# Fitting a nanobody to a MoaD/ThiS family protein

A surface that mixes hydrophobic side chains, charged groups and exposed backbone poses a chemical problem: a binder must cover the greasy parts without leaving polar groups stranded away from water. Here that surface belongs to a MoaD/ThiS family protein from a Candidatus Bathyarchaeota archaeon, and the binder is a 112-residue nanobody (VHH).

Target sequence: MEVRIRYLSREMAKLFGSDKKREIISLSDNAKYEDLLNLLNEKYKKAVETLYGGKYREMMSDVFMFICEGNFVEGMSDKKINPNSEVLVAYADIGG

Starting nanobody: EVQLVESGGGLVQAGGSLRLSCVASGITVEGSVFAWYRQPPGNERDWVATIANDGTRYADSVKGRFTVSRDNAKNTLYLQMNSLEPEDTATYYCWDVYRNIWGQGTLVTVSS

Here is the predicted structure of the unmutated complex.
């Protein structure tokens, strides 16, 4: 399945290795939101290492929130992805 | 046309309470995602809280002191601020997350 991702800014998109505010990610047809969050976390870790090098310690879940169909994605991580929906990536300065 | 209008800001003593309102027009607050941000004088906007259908998230600096709610009948979002500290002094903005629309802000000044 193809999953649509929307970042609120190009600067945010760079933290996930994207040069555009909208991105399409391919996952298995039975993927759950947990699988998407894991893939986004891998993209984040790779991009942050490239941009900042060394010991950047901020966890993805401490910096961002993920919203789909008006809900927090973490609250439905065990549910199958709705292929007709868009996942929004927004800043959440949750702090430590 | 979508508009967000904040109100309820003012001068309050440390330890006091204040409730901010954000009135939406052109969209309904029910079923949508909104956030509160604040901008301290001379600083960047900081995230305060986000309300979604399935819950609310808060910045650590305000957790336990601030509460976000919505009144669907009045198409209004609220930010209840308790135990205010001078560090809470800022212009407070509500934000429609999906439409990327900001209100004009309301100033909160917390004096010691």
């Amino acid at each position: 399945m193809e999953v649509r991702i929307r970042y609120l800014s190009r600067e945010m998109a760079k933290l996930f290795g994207s040069d555009k505010k909208r991105e399409i990610i391919s996952l298995s047809d039975n993927a759950k939101y947990e699988d998407l969050l894991n893939l986004l976390n891998e993209k984040y870790k790779k991009a942050v290492e490239t941009l900042y090098g060394g010991k950047y310690r901020e966890m993805m879940s401490d910096v961002f929130m993920f919203i789909c169909e008006g809900n927090f994605v973490e609250g439905m991580s065990d549910k199958k992805i709705n292929p007709n929906s868009e996942v929004l990536v927004a800043y959440a300065d949750i702090g430590g | 046309e979508v508009q967000l209008v904040e109100s309820g800001g003012g001068l309050v003593q440390a330890g006091g309470s204040l409730r901010l309102s954000c009135v939406a027009s052109g969209i309904t607050v029910e079923g949508s995602v909104f956030a509160w941000y604040r901008q301290p004088p001379g600083n960047e906007r900081d995230w305060v809280a986000t309300i979604a259908n399935d819950g609310t998230r808060y910045a650590d600096s305000v957790k336990g002191r601030f509460t976000v709610s919505r009144d669907n009948a009045k198409n209004t979002l609220y930010l209840q601020m308790n135990s205010l500290e001078p560090e809470d002094t800022a212009t407070y903005y509500c934000w429609d997350v999906y439409r990327n629309i900001w209100g004009q802000g309301t100033l909160v000044t917390v004096s010691s």

Every structure and binding effect below is a computed estimate, presumably sensible but never measured. Numbering is sequential along each chain and follows no antibody scheme. Target residues are labelled as such, and all others belong to the nanobody. Each mutant is built from and compared with the working design, the best so far.

## D54K and V97L

Problem: D54 in CDR2 rests against target N71 and F72 and hydrogen-bonds to the latter's backbone. V97 in CDR3 only grazes target R6, L8, I67, L88 and A90. Would D54K with V97L be expected to help or hurt the interaction?

Solution: Hurt, badly. The prediction finds no reliable binding arrangement, so the starting design stays. A long lysine may be unable to reproduce aspartate's backbone bond, but either substitution could be responsible.

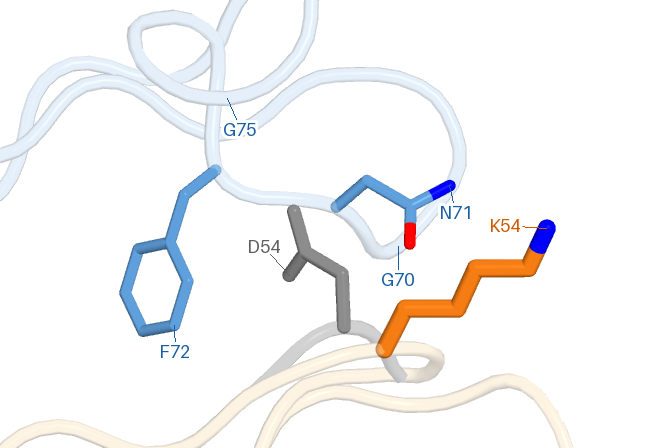
D54K near target N71 and F72, with the old side chain gray, the new one orange and target residues blue, as in all close-ups. In every panel, a dashed line is a polar contact in that particular model; the text counts only contacts that most of the models share.

## D54M and G55I

Problem: D54 bonds to the backbone of target F72, a residue that neighbouring G55 just brushes. Characterise the predicted binding outcome of D54M with G55I.

Solution: Severely impaired binding, with no convincing modelled complex. Neither substitution is kept. Methionine lacks aspartate's polar tip and isoleucine restricts a backbone that glycine leaves flexible, so either could unsettle the loop.

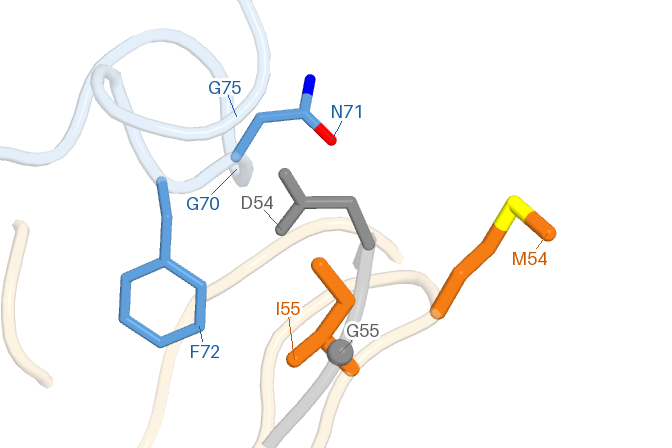
D54M and G55I beside target G70, N71, F72 and G75.

## Y98E

Problem: Y98 in CDR3 lies against target I67 and L88 and hydrogen-bonds to the backbone of target E69 and G70. Its own backbone bonds to target R6. Determine whether Y98E is predicted to retain, exceed or fall short of the working design's binding.

Solution: It exceeds it in the prediction, and Y98E is carried forward. Glutamate keeps the contacts with target R6 and L88 but gives up the others. Elsewhere, Y37 now meets target I94, and V97 meets target M65. The local losses do not explain a gain, though the interface may settle more favorably as a whole.

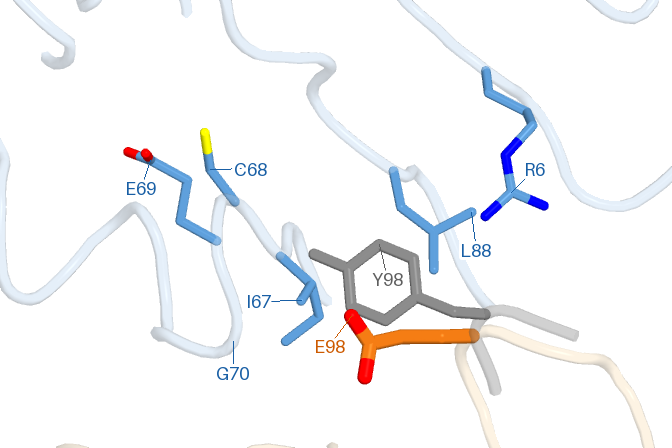
Y98E among target R6, I67, E69, G70 and L88.

## N53K

Problem: N53 in CDR2 sits against target G70 and hydrogen-bonds to its backbone through both main chain and side chain. Would swapping the working design for the N53K mutant improve predicted binding?

Solution: No, it is a lateral change, and N53 stays. Lysine preserves the main-chain bond and packing with target G70, bonds to the backbone of target E69 and reaches target N71. Meanwhile, V97 slips off target M65. The gains and losses may roughly cancel.

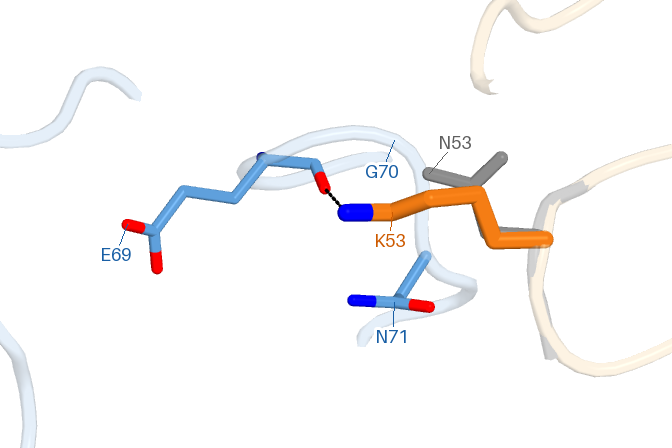
N53K alongside target E69, G70 and N71.

## V33M

Problem: V33 in CDR1 nestles against target I67 and G70. Suppose I drop V33M from the panel. Would I miss a better predicted binder?

Solution: No, drop it. Predicted binding declines steeply, and the mutant cannot be placed with confidence. Valine probably fills a shallow space with no room for the longer methionine.

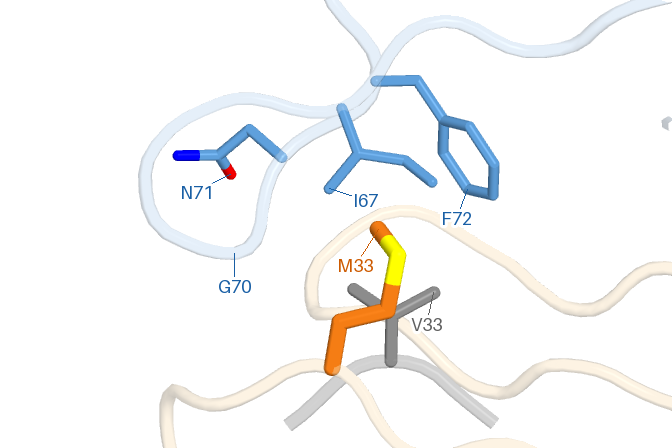
V33M facing target I67, G70, N71 and F72.

## V97A

Problem: In the working design, V97 leans on target M65. Would V97A help or hurt the modelled interaction?

Solution: Hurt, so V97 stays. Alanine only skims target R6 and L88, and the nanobody shifts: framework W47 gains contact with target M65 and D93, while Y37 leaves target I94. Valine's branched bulk may help seat the nanobody on the hydrophobic strands.

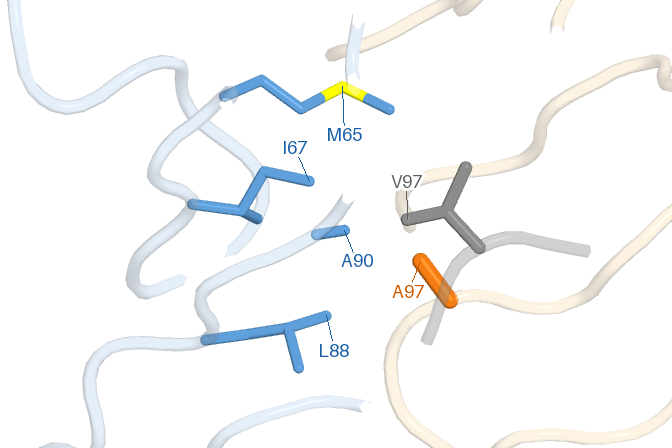
V97A over target M65, I67, L88 and A90.

## D54N and G55E

Problem: D54 contacts target N71 and F72, bonding to the latter's backbone, while G55 hardly reaches target F72. Characterise the predicted binding outcome of D54N with G55E.

Solution: Essentially unchanged binding is predicted, and the pair is not adopted. N54 keeps the bond to target F72 and adds one from its own backbone to target N71. E55 settles against target F72, and A52 gains contact with target N71. Asparagine probably serves because it resembles aspartate in size and polarity, although the added contacts bring no clear benefit.

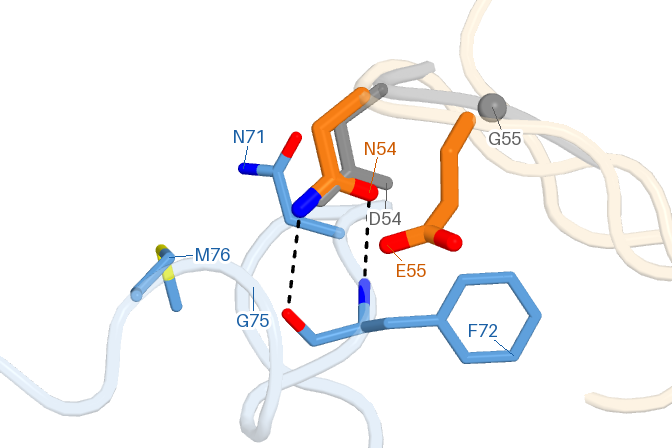
D54N and G55E near target N71, F72, G75 and M76.

## A52G and V97L

Problem: A52 in CDR2 touches target F72, and V97 touches target M65. Determine whether the mutant with A52G and V97L retains, exceeds or falls short of the working design's computed binding.

Solution: It falls short and is set aside. G52 makes only glancing contact with target G70 and F72, as does L97 with target L8, M65, L88 and A90. W47 and Y37 change contacts just as with V97A. Either the missing methyl group or leucine's different shape could loosen the fit.

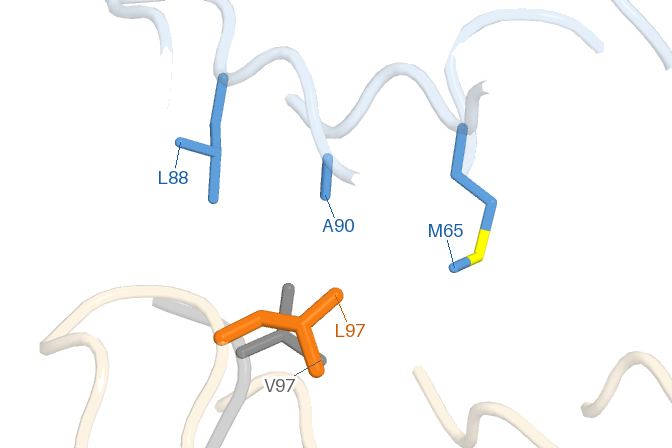
V97L next to target M65, L88 and A90.

## D54P and E98I

Problem: D54 engages target N71 and F72. E98 touches target L88 and bonds through its backbone to target R6. Would replacing the working design with the mutant carrying D54P and E98I improve predicted binding?

Solution: No, it is a major setback, and no dependable complex emerges. Proline is the likelier cause, since it constrains the backbone and has no polar side chain, but this pair alone cannot establish that.

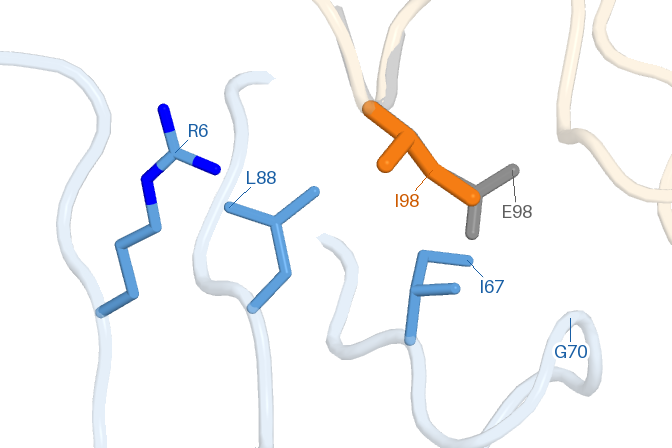
E98I with target R6, I67, G70 and L88.

## R57D and N100Y

Problem: R57 in CDR2 lies on target F72 and forms a salt bridge with target E74. N100 in CDR3 lightly touches target L8. If I leave R57D with N100Y off the panel, do I miss a better predicted binder?

Solution: No, leave it off. Computed binding falls sharply, and the docking arrangement is uncertain. Aspartate plausibly turns attraction to target E74 into repulsion, though the bulky tyrosine may also contribute.

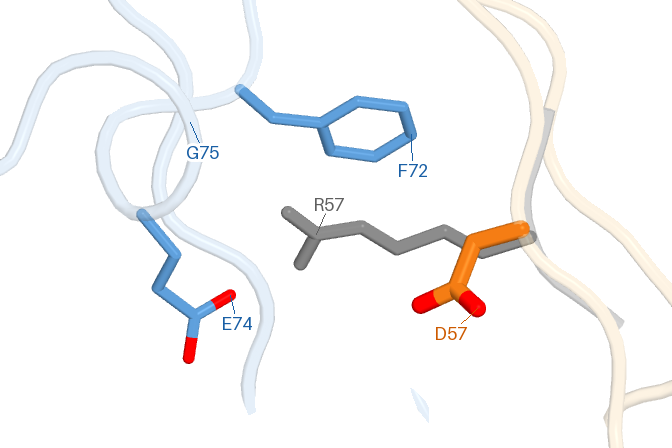
R57D opposite target F72, E74 and G75.

## T56V and E98I

Problem: T56 in CDR2 scarcely contacts target F72, while E98 meets target R6 and L88. Would T56V with E98I be expected to help or hurt?

Solution: Neither, really, so the working design stands. V56 has no consistent target contact, and I98 keeps both the backbone bond to target R6 and the packing against target L88. Position 98 apparently needs no negative charge, which strengthens the suspicion about proline in the earlier pairing.

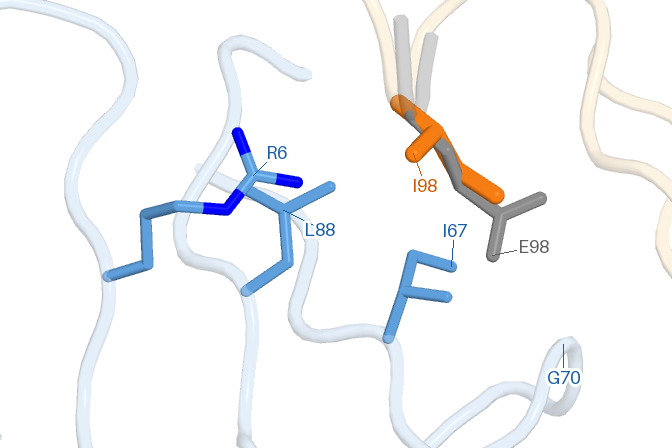
E98I beside target R6, I67, G70 and L88.

## R57M

Problem: R57 combines packing against target F72 with a salt bridge to target E74. Characterise the predicted binding outcome of R57M.

Solution: Impaired binding is predicted, and R57 stays. Methionine still covers target F72, but the salt bridge disappears, as does the contact between V97 and target M65. This single substitution suggests that the positive charge supplies something that hydrophobic packing cannot replace.

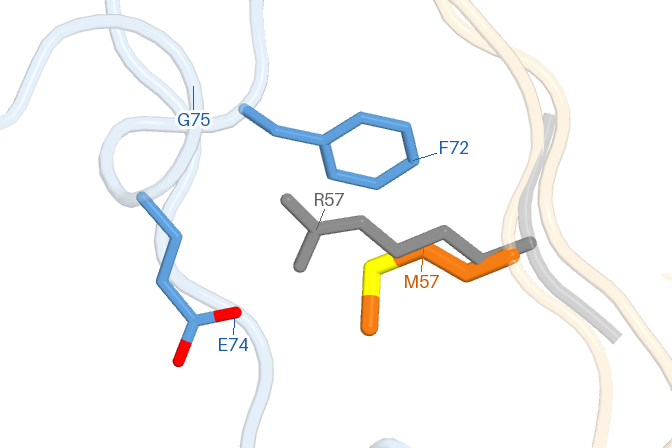
R57M near target F72, E74 and G75.

## V97K

Problem: V97 rests on target M65, among the target's strands. Determine whether V97K is expected to retain, exceed or fall short of the working design's binding.

Solution: It falls far short, yields no trustworthy bound structure and is discarded. Placing lysine's charge among hydrophobic side chains would probably strip away its water without offering a partner, and its length may also crowd the site.

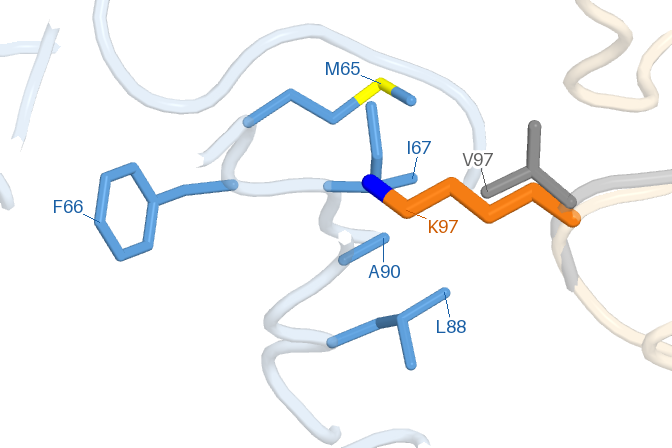
V97K, laid onto the earlier design's pose, with target M65, I67, L88 and A90.

## N53K and D54N

Problem: N53 hydrogen-bonds to target G70, and D54 contacts target N71 and F72. Would swapping the working design for the mutant with N53K and D54N improve predicted binding?

Solution: Yes, it is an improvement, and both substitutions are carried forward. K53 keeps its main-chain bond to target G70, adds a bond to the backbone of target E69 and touches target N71. N54 preserves aspartate's contacts and adds a backbone bond to target N71. Further contacts form between E44 and target G96, A52 and target N71, and E98 and target I67.

Neither N53K alone nor D54N with G55E gives a predicted gain, so the two neighbours may cooperate in fitting the target loop.

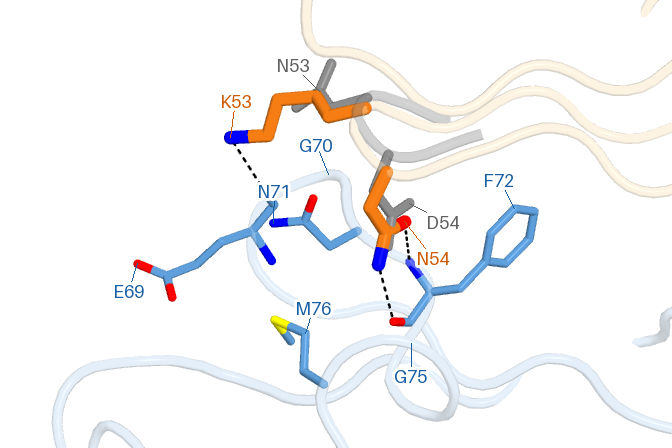
N53K and D54N along target E69, G70, N71 and F72.

## K53I and N54D

Problem: K53 spans target E69, G70 and N71, and N54 bonds to target N71 and F72. Would dropping K53I with N54D from my panel mean missing a better predicted binder?

Solution: No, drop it, as predicted binding declines. I53 keeps only the main-chain bond and packing with target G70, and D54 lacks the backbone bond to target N71. The recently gained contacts of E44, A52 and E98 also vanish. The pair seems to undo the closer loop fit, though the individual effects cannot be separated.

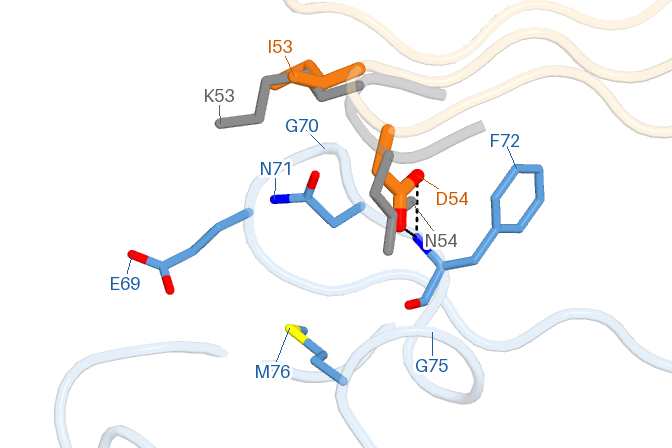
K53I and N54D by target E69, G70, N71 and F72.

## N54R and R57K

Problem: N54 fits against target N71 and F72, while R57 touches target F72 and pairs with target E74. Would N54R with R57K help or hurt the modelled interaction?

Solution: Hurt, greatly, and the pair is not kept. R54 retains the backbone bond to target N71 but loses its other contacts and approaches the positive charge of target K79. A52 also leaves target N71. Because K57 maintains both packing and salt bridge, the size and charge of R54 are the likelier cause.

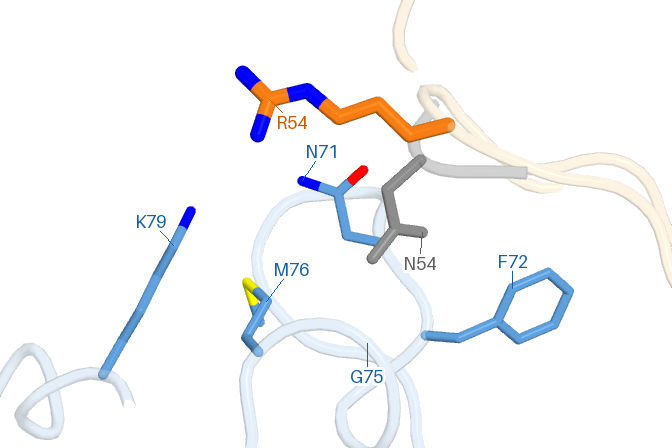
N54R with target N71, F72, M76 and K79.

## R57K and E98W

Problem: R57 contacts target F72 and E74. E98 lies against target I67 and L88, with its backbone bonded to target R6. Characterise the predicted binding outcome of R57K with E98W.

Solution: Improved binding is predicted, and both substitutions join the working design. K57 preserves arginine's packing and salt bridge. W98 keeps glutamate's contacts and extends to target E86, although E44 loses target G96. The broad indole ring may cover the strands more fully, but neither substitution is tested alone, so the credit belongs to the pair.

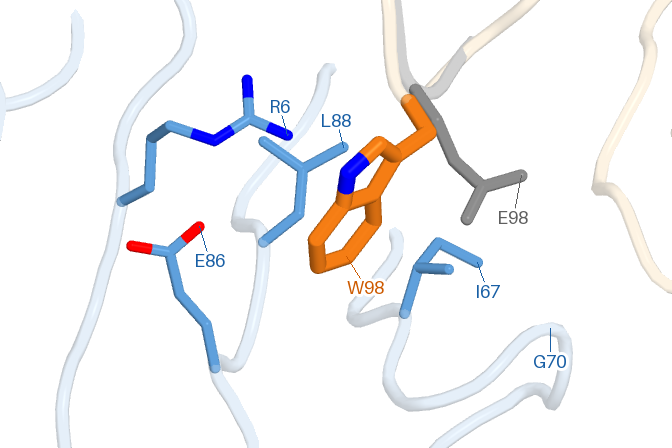
E98W over target R6, I67, E86 and L88.

## N54Y

Problem: N54 touches and hydrogen-bonds to both target N71 and target F72. Determine whether N54Y retains, exceeds or falls short of the working design's predicted binding.

Solution: It falls short by a wide margin, so N54 stays. Tyrosine holds on to target N71 but loses both the packing and the bond with target F72. K53 also loses its bond to target E69 and its packing against target G70 and N71, while W47 gains target D93. The large ring probably pries CDR2 away from the target loop.

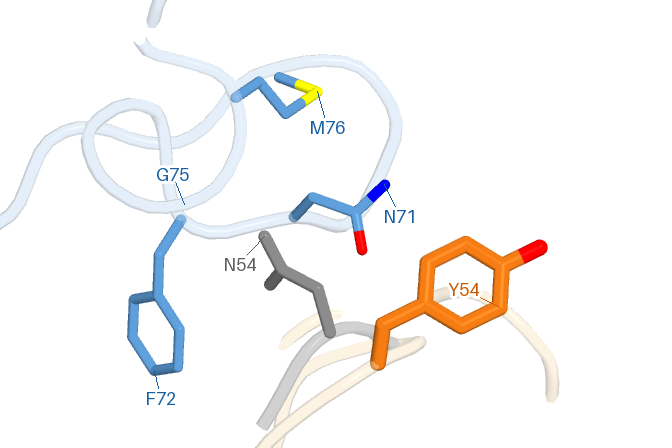
N54Y beside target N71, F72, G75 and M76.

## G31D and A52P

Problem: G31 in CDR1 grazes target G70, and A52 tucks against target N71 and F72. Would exchanging the working design for the mutant with G31D and A52P improve predicted binding?

Solution: No, it is a large setback with no credible bound arrangement, and neither substitution is kept. Proline could distort CDR2, or aspartate could strain CDR1, but there are no reliable contacts to decide between them.

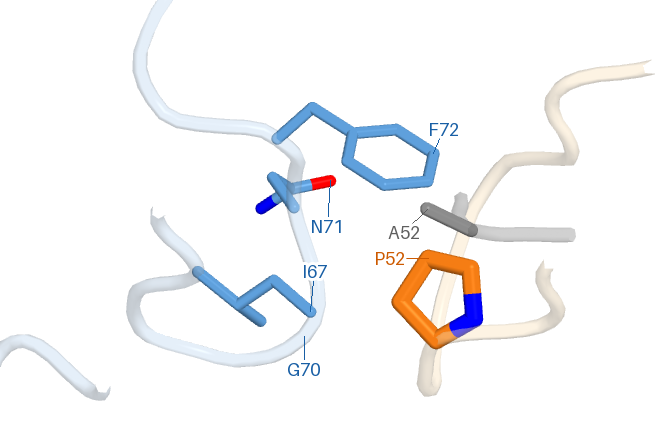
A52P near target I67, G70, N71 and F72.

## The final design

The best design is the mutant made with R57K and E98W. Relative to the start it carries N53K, D54N, R57K and Y98W. It is predicted to bind far better, and its interface is modelled with confidence.

Final sequence: EVQLVESGGGLVQAGGSLRLSCVASGITVEGSVFAWYRQPPGNERDWVATIAKNGTKYADSVKGRFTVSRDNAKNTLYLQMNSLEPEDTATYYCWDVWRNIWGQGTLVTVSS

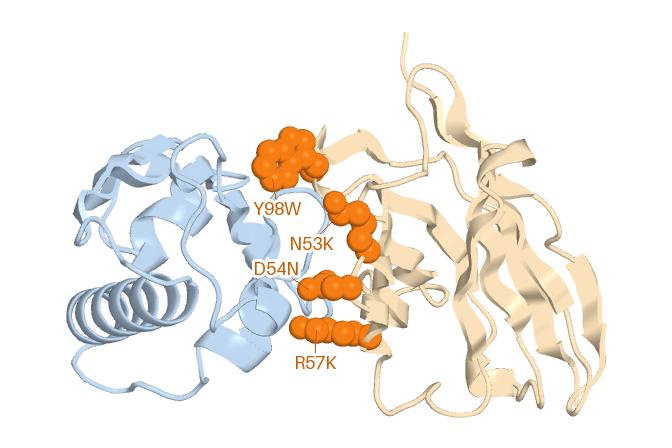
The whole final complex, with the target pale blue, the nanobody pale orange and the side chains that differ from the start as orange spheres.

## What this target wants from a binder

The predictions favor a CDR2 that follows the backbone of target E69 through F72 closely. That means a small alanine at 52, lysine at 53 together with asparagine at 54, and a long positive side chain at 57 that can lie on target F72 while pairing with target E74. Only the short, polar aspartate and asparagine fare well at 54.

Over the target's strands, the predictions favor compact valines at 33 and 97. Position 98 is more tolerant, perhaps because its bond to target R6 comes from the backbone, and tryptophan occupies it in the best combination. The remaining packing comes from Y37 on target I94, W47 on target A92, T50 on target F72, and W95 and N100 on target L8.

The predictions argue against methionine at 33, alanine or lysine at 97, bulk at 54 and loss of the positive charge at 57. Proline at 52 or 54 also looks risky, although that evidence comes only from paired substitutions.